# Fitting a minibinder to a polyketide cyclase/dehydrase

The binder covered a largely nonpolar surface on a polyketide cyclase/dehydrase from Actinomycetes. Helices and neighbouring loops presented leucine, proline, valine and phenylalanine side chains, bordered by a charged rim of arginines and a glutamate. All structures and binding outcomes here are computational predictions, not assay results.

Target sequence: MSTPAHLARPRRGRVATSAGVLLATSGFSRPRRGKPPVVIEVKLHVPATPDEVFAVLADGWSYAGWVVGASHIRQVDTGWPRVGTRIHHSLGAWPVQVKDTSTARAGEPGRFLELDAGLWPLGQARIRLELTEVAGGTDVLMAEEITRGPLGLLPKPVQALFLAPRNRESLRRLAALAVRRESGADF

Starting binder, with 63 residues and three helices: MSDRERYLSYMREFLDVMMGAGDPAVEEARREAEEYADTDDKVMRASLPSLRDAARALREALQ

Here is the predicted structure of the unmutated complex.
Amino acid sequence: MSTPAHLARPRRGRVATSAGVLLATSGFSRPRRGKPPVVIEVKLHVPATPDEVFAVLADGWSYAGWVVGASHIRQVDTGWPRVGTRIHHSLGAWPVQVKDTSTARAGEPGRFLELDAGLWPLGQARIRLELTEVAGGTDVLMAEEITRGPLGLLPKPVQALFLAPRNRESLRRLAALAVRRESGADF
Amino acid sequence: MSDRERYLSYMREFLDVMMGAGDPAVEEARREAEEYADTDDKVMRASLPSLRDAARALREALQ
Repeated sequence: MSTPAHLARPRRGRVATSAGVLLATSGFSRPRRGKPPVVIEVKLHVPATPDEVFAVLADGWSYAGWVVGASHIRQVDTGWPRVGTRIHHSLGAWPVQVKDTSTARAGEPGRFLELDAGLWPLGQARIRLELTEVAGGTDVLMAEEITRGPLGLLPKPVQALFLAPRNRESLRRLAALAVRRESGADF
Repeated sequence: MSDRERYLSYMREFLDVMMGAGDPAVEEARREAEEYADTDDKVMRASLPSLRDAARALREALQ
């Protein structure tokens, strides 16, 4: 008789931690071991399963419905969010909009998605969404780091003044979309 | 125009572009920027050259 509970709880937590660190080749996660990564993080509890939350992330056409600042989706590459596939989107508010793309860089269905987001002319960002199953639903962590452009030159506390409120609202919208899919109006 | 007023003007310009003018998240972010400008004057002023350069680049791309 196998002991799935014994294997599931302790091993799952430790393995995920180790694997995530090795895959991040940027200077923020590994070479600065004595210091935490310098990224802007927000969290939200979503009363939906990790698979239901990830289904919204995997529907690239819903991107403008939850990502604050994205105004229109022009195209979603076949196979989104497989590594290398892109969402072609517009940024900004009427009457001024800028075309850019977001590219999937890593992911595991129901667990996480990492992407590079174009924010031209403000810059480019690396965004990671991590989904953790908990009682009553999913804890979603959204981490963002500006990787290119003039916004990245600002001190991190100033960057957080832009990113944290935007990303908290984006998570609220993501939660709303995930809960609507759960309600079962498939038609 | 004071450094604080200039900082808040740049911050508002970026927030409106990033979040869409009239979005409720813009009001929350603006309050946070005002509180920050009142509590860490040196970091706010040190950010002004980069904010000015970024605002110029933004206006050029969006016209």

Each design was made from, and compared with, the best one so far, called the parent sequence.

## A25N

Per the model, binding moved downward after A25N. Binder Ala25, in helix 2, had rested against target Glu169, whereas the variant could not be placed reliably. A larger, polar amide may have fitted poorly at such close range.

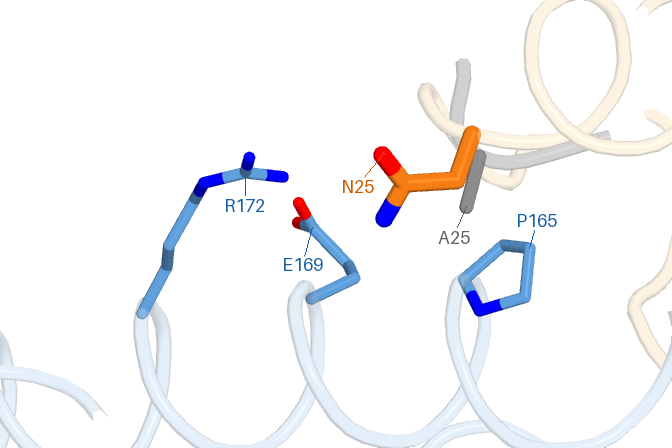
A25N overlaid on the parent pose, with the old side chain gray, the new one orange, and target Pro165, Glu169 and Arg172 blue. These views use one predicted model apiece and draw its polar contacts as dashes; a bond that most other predictions lack is treated as absent in the text.

## D23S

The D23S variant was predicted to associate less readily than the parent sequence. Binder Asp23, in a loop, had formed a salt bridge with target Arg173. Neutral serine cannot supply that charge, a plausible cost in this background, although the variant's pose was uncertain.

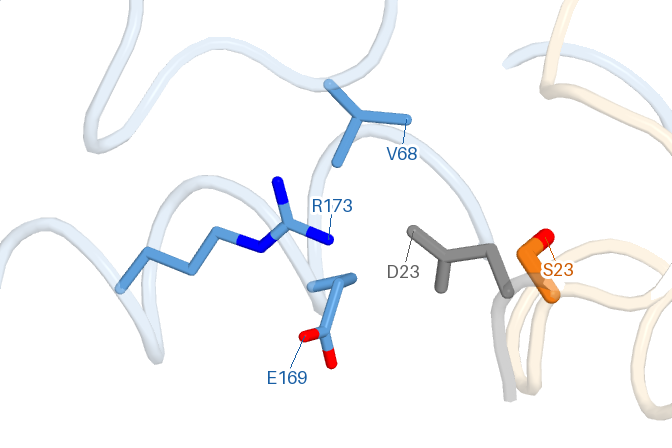
D23S beside target Val68, Glu169 and Arg173.

## S50I and L62A

With S50I and L62A, the modelled binder held the target far more firmly. In helix 3, Ser50 had only grazed target Leu153 and Leu154, while Ile50 packed against both and Pro150, plausibly a better match for this nonpolar patch. Shortening binder Leu62 removed its contact with target Val96.

The pose also shifted, bringing binder Leu51 onto target Phe162 and taking binder Met19 off target Val68 and Arg166. Neither substitution could be credited alone, and both were carried forward.

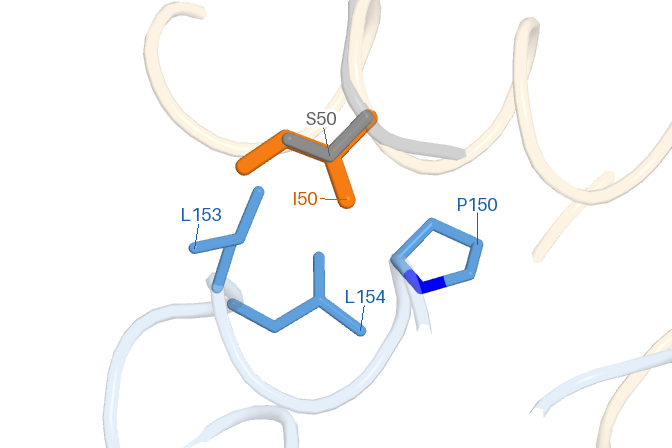
S50I beside target Pro150, Leu153 and Leu154, with the old binder overlaid on the new pose.

## D38H, L51E, A57S and A62G

With D38H, L51E, A57S and A62G, the binder was expected to bind far less tightly. No dependable pose emerged. Binder Leu51 had contacted target Leu154 and Phe162, while Asp38, Ala57 and Ala62 had offered little or no contact. Burying a glutamate was a likely penalty, though glycine could also have destabilized helix 3.

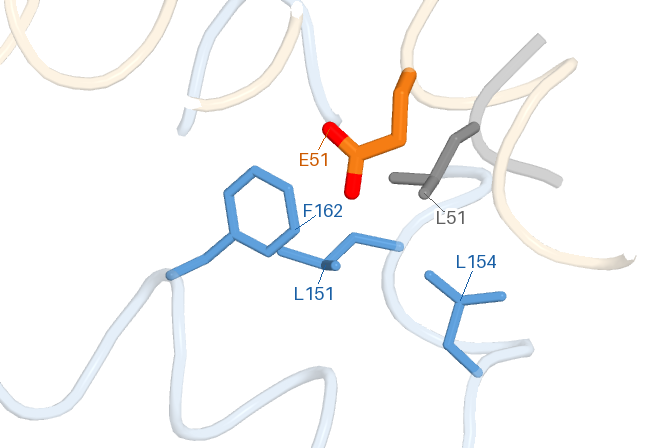
L51E beside target Leu151, Leu154 and Phe162.

## Y7F, L15R, D23S and Y36L

The design combining Y7F, L15R, D23S and Y36L was flagged by prediction as probably tighter than the parent sequence. In a shifted pose, binder Leu36 in helix 2 met target Pro157, Val158 and Leu161, where tyrosine had met only Leu161. Binder Phe7 stayed peripheral, Arg15 lost leucine's contact with target Phe162, and binder Ser23 gave up the salt bridge to target Arg173.

Elsewhere, binder Met19 gained target Phe162 and Arg166. Better packing may have outweighed the losses, even though D23S alone had been unfavorable. All four substitutions entered the parent sequence.

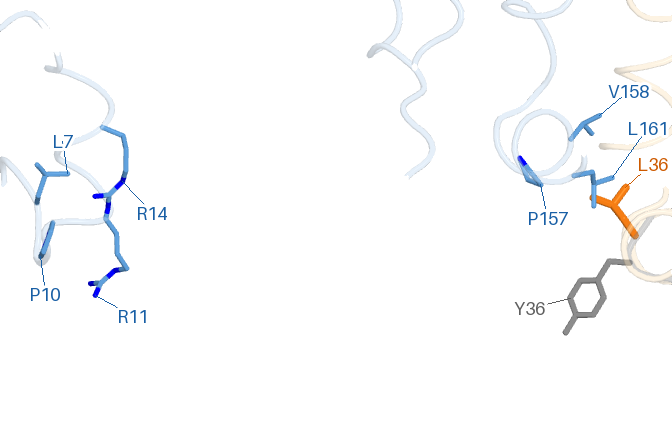
Y36L with nearby target residues, including Pro157, Val158 and Leu161.

## L36H and A62L

Introduced together, L36H and A62L were a large setback for predicted binding. Binder His36 kept none of leucine's packing against target Pro157, Val158 and Leu161. Binder Leu62 reached target Trp120, whereas alanine in this parent had contacted target Val96. Polar histidine probably suited its nonpolar surroundings poorly, but its effect was not isolated.

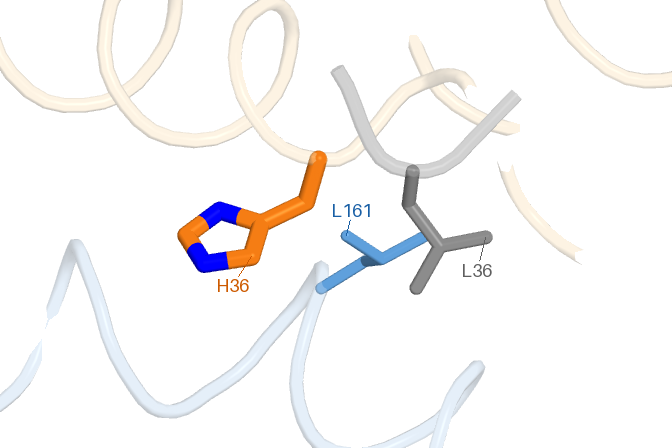
L36H beside target Leu161, with the old binder overlaid on the new pose.

## S47R and L58W

Computed binding moved sharply downward after S47R and L58W, both in helix 3. Binder Ser47 had skimmed target Leu154, Pro155 and Val158, and binder Leu58 had lain against target Pro121. Either bulky replacement might have crowded the interface, but there was no trustworthy pose to show this.

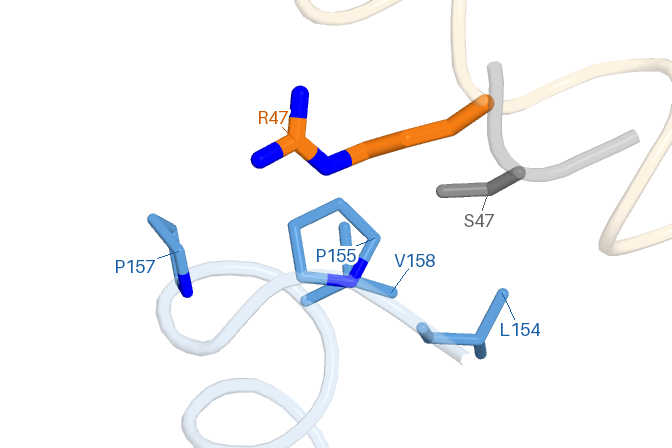
S47R beside target Leu154, Pro155, Pro157 and Val158.

## E28W and A54F

The variant carrying E28W and A54F was predicted to associate much less readily. Binder Trp28 still contacted target Pro165, but the salt bridges from binder Glu28 and Glu32 to target Arg168 disappeared. Binder Phe54 exchanged alanine's contact with target Pro150 for Leu122 and Leu151. The rings found nonpolar partners, apparently at too great a cost to the existing fit.

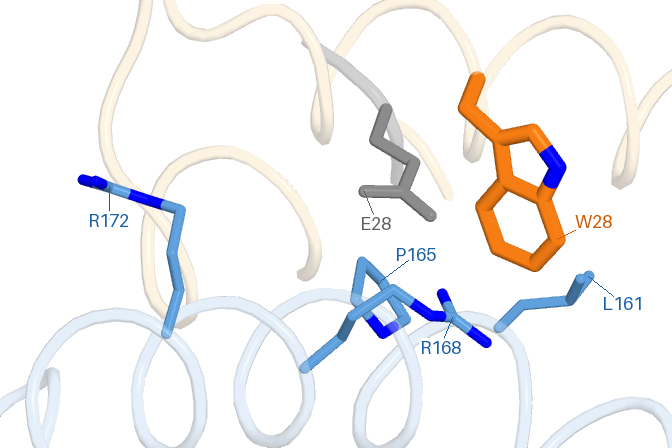
E28W beside target Leu161, Pro165, Arg168 and Arg172.

## L36H and L51F

With L36H and L51F, the modelled binder held the target far less firmly. Binder Leu36 had covered target Pro157, Val158 and Leu161, and binder Leu51 had met target Leu154. The variant's placement was unresolved. Both designs containing His36 fared badly, which cast suspicion on histidine without clearing Phe51.

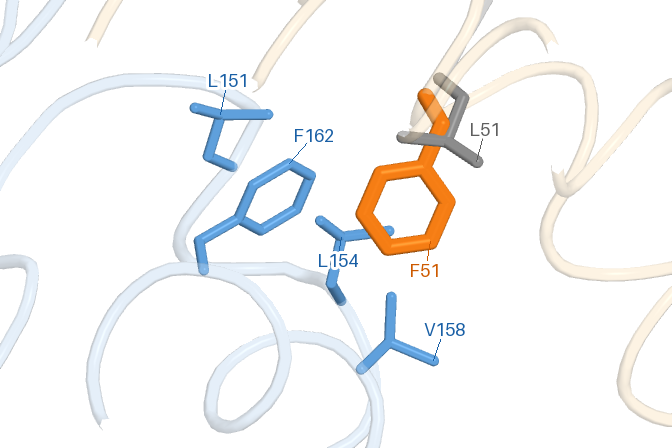
L51F overlaid on the parent pose, beside target Leu151, Leu154, Val158 and Phe162.

## M18I and E32F

With M18I and E32F, the binder was expected to bind much less tightly. In helix 1, Ile18 kept methionine's contact with target Phe162 and added Arg166. Binder Phe32 traded a salt bridge with target Arg168 for packing against Leu161. Meanwhile, binder Met19, Pro24 and Ala25 lost contacts with target Phe162, Glu169 and Pro165, respectively, suggesting that the pair disturbed neighbouring packing.

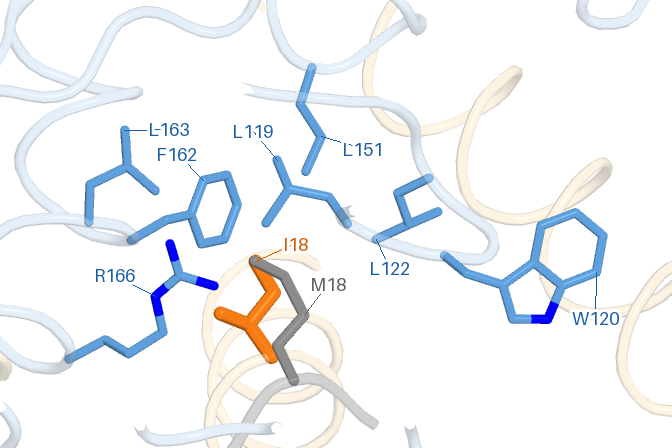
M18I with nearby target residues, including Leu122, Phe162 and Arg166.

## A33W and I50Y

Prediction flagged A33W with I50Y as probably far looser than the parent sequence. Binder Trp33 packed against target Leu161 and hydrogen-bonded to its backbone, where alanine had scarcely reached. Binder Tyr50 retained target Leu153 and Leu154, while binder Met19 exchanged target Arg166 for Pro165. The contacts did not readily explain so large a decline.

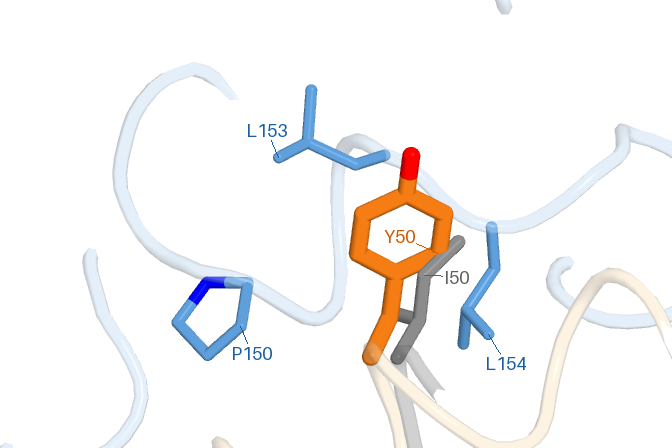
I50Y beside target Pro150, Leu153 and Leu154.

## A57L

Introduced into helix 3, A57L was roughly neutral for predicted binding. Binder Ala57 had contacted target Leu122, and leucine reached target Pro150 instead, apparently an even exchange of nonpolar contacts. The parent sequence kept alanine.

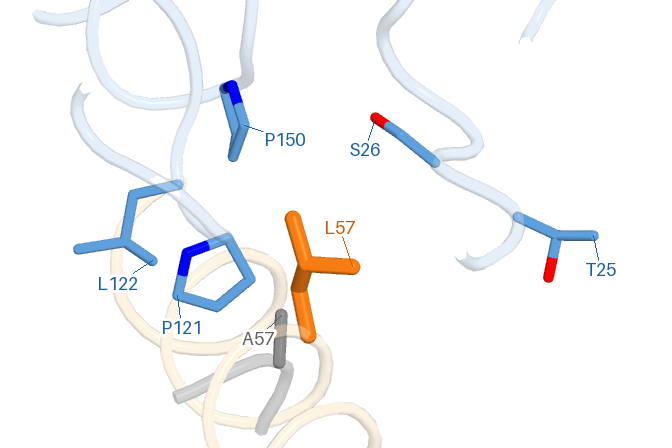
A57L with nearby target residues, including Pro121, Leu122 and Pro150.

## F7E and A29S

Per the model, binding fell steeply after F7E and A29S. Binder Phe7 had brushed target Val158 and Leu161, and binder Ala29 had sat against target Pro165. Both substitutions added polarity near nonpolar surface, a possible cause, but the variant yielded no reliable complex to inspect.

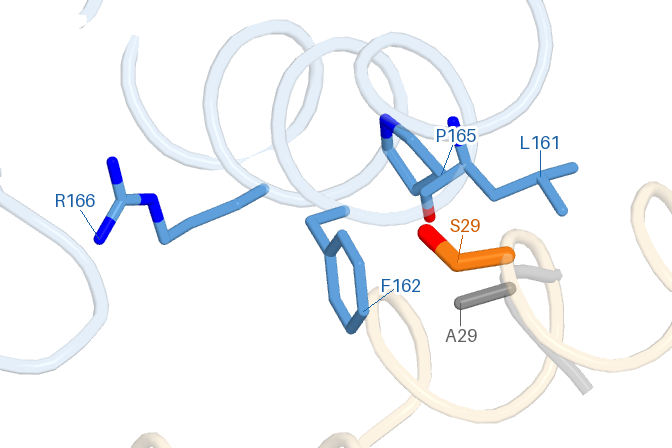
A29S overlaid on the parent pose, beside target Leu161, Phe162, Pro165 and Arg166.

## E32D

The E32D variant was predicted to associate about as readily as the parent sequence. The shorter binder Asp32 lost the salt bridge to target Arg168 and only grazed Leu161 and Pro165, while binder Phe7 gained packing against target Leu161. That bridge therefore seemed dispensable, or easily compensated. Glu32 was retained.

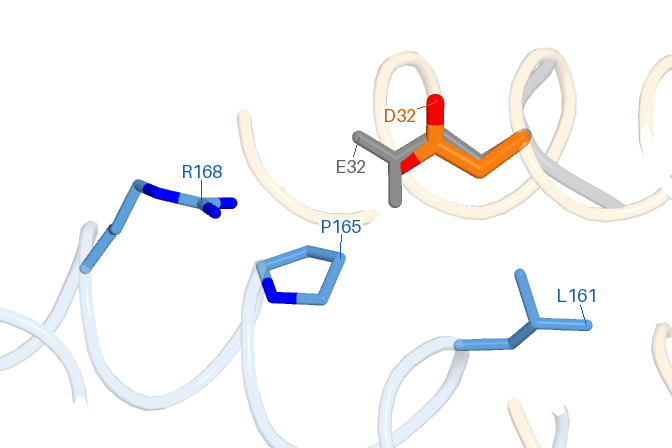
E32D beside target Leu161, Pro165 and Arg168.

## S47Y

With S47Y, the binder held the target much less firmly in the model. Binder Tyr47 packed against target Pro155 and Val158, which serine had hardly touched. However, binder Leu36 lost target Pro157 and Val158, and binder Ala25 lost target Pro165. Despite some new contacts elsewhere, the ring may have wedged helix 2 away.

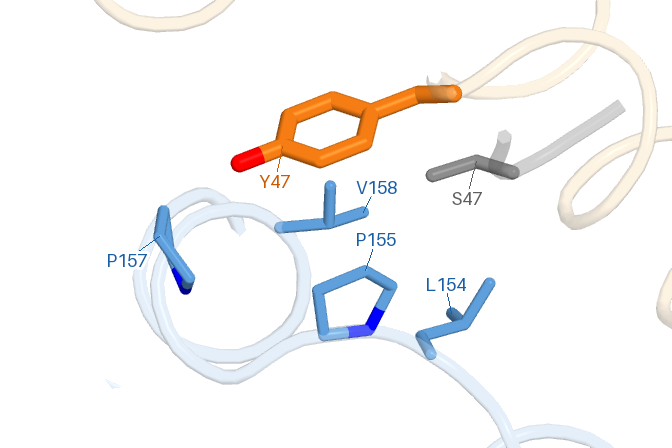
S47Y beside target Leu154, Pro155, Pro157 and Val158.

## M19S

With M19S, the binder was expected to bind far less tightly. Met19, in helix 1, had spanned target Val68, Phe162 and Arg166, whereas serine made no lasting contact. This single substitution suggested that the site rewarded a long, flexible, nonpolar side chain.

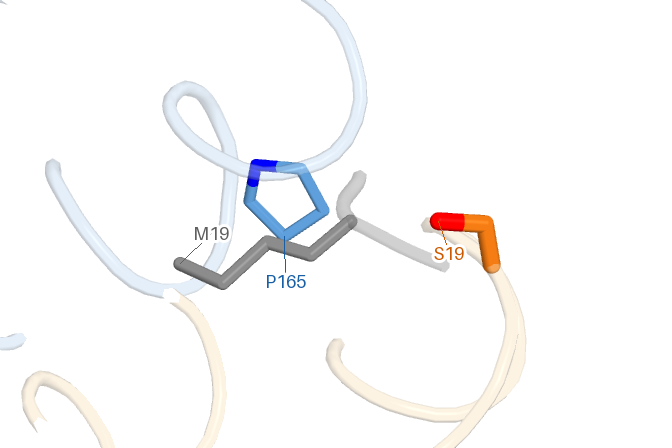
M19S beside target Pro165, with the old binder overlaid on the new pose.

## F14I

F14I was flagged by prediction as probably tighter than the parent sequence. In helix 1, Ile14 kept phenylalanine's contact with target Phe162 and added Leu151. Binder Met18, Ile50 and Ala57 also gained target Leu122, Pro150 and Pro121, respectively. The smaller, branched side chain may have let helices 1 and 3 settle closer, and it was kept.

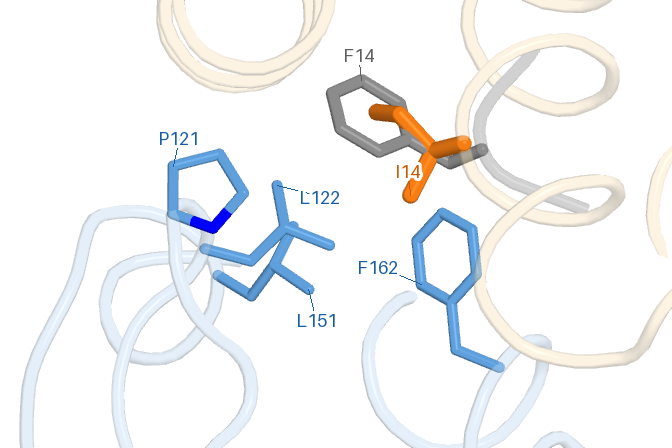
F14I beside target Pro121, Leu122, Leu151 and Phe162.

## The resulting sequence

The best design carried Y7F, F14I, L15R, D23S, Y36L, S50I and L62A. It was predicted to bind far better than the starting binder, with a confidently modelled interface.

Final sequence: MSDRERFLSYMREIRDVMMGAGSPAVEEARREAEELADTDDKVMRASLPILRDAARALREAAQ

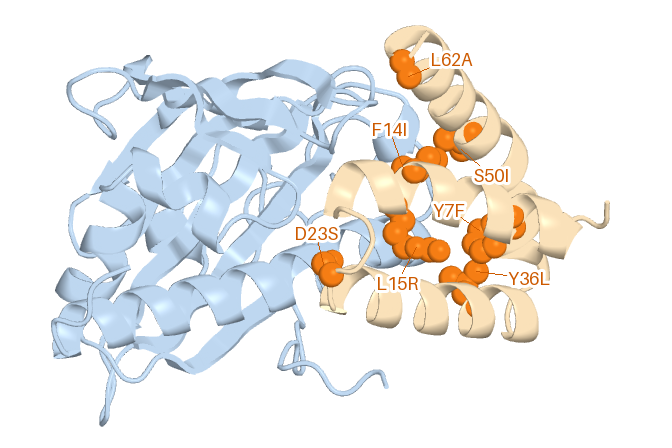
The final complex, with the target pale blue, the binder pale orange, and side chains differing from the start as orange spheres.

## What this target wants from a binder

The predictions favored aliphatic side chains around target Phe162, supplied by binder Met11, Ile14, Met18, Met19 and Leu51. Single substitutions supported isoleucine over phenylalanine at position 14 and methionine over serine at 19. Further out, binder Leu36 covered target Pro157, Val158 and Leu161, binder Ile50 covered target Pro150, Leu153 and Leu154, and binder Leu58 met target Pro121 and Leu122. Evidence for those three came only from combined substitutions.

Small residues were favored at binder position 25, facing target Pro165, and at binder position 47, with weaker evidence for alanine at 29. At the rim, binder Glu28 and Glu32 paired with target Arg168, although aspartate served about as well at 32.

The predictions argued against bulk at binder position 47 and, less directly, against polar residues at 36 and 51. Every design that put a large aromatic ring in place of a nonaromatic side chain fared much worse, even when the ring made new contacts.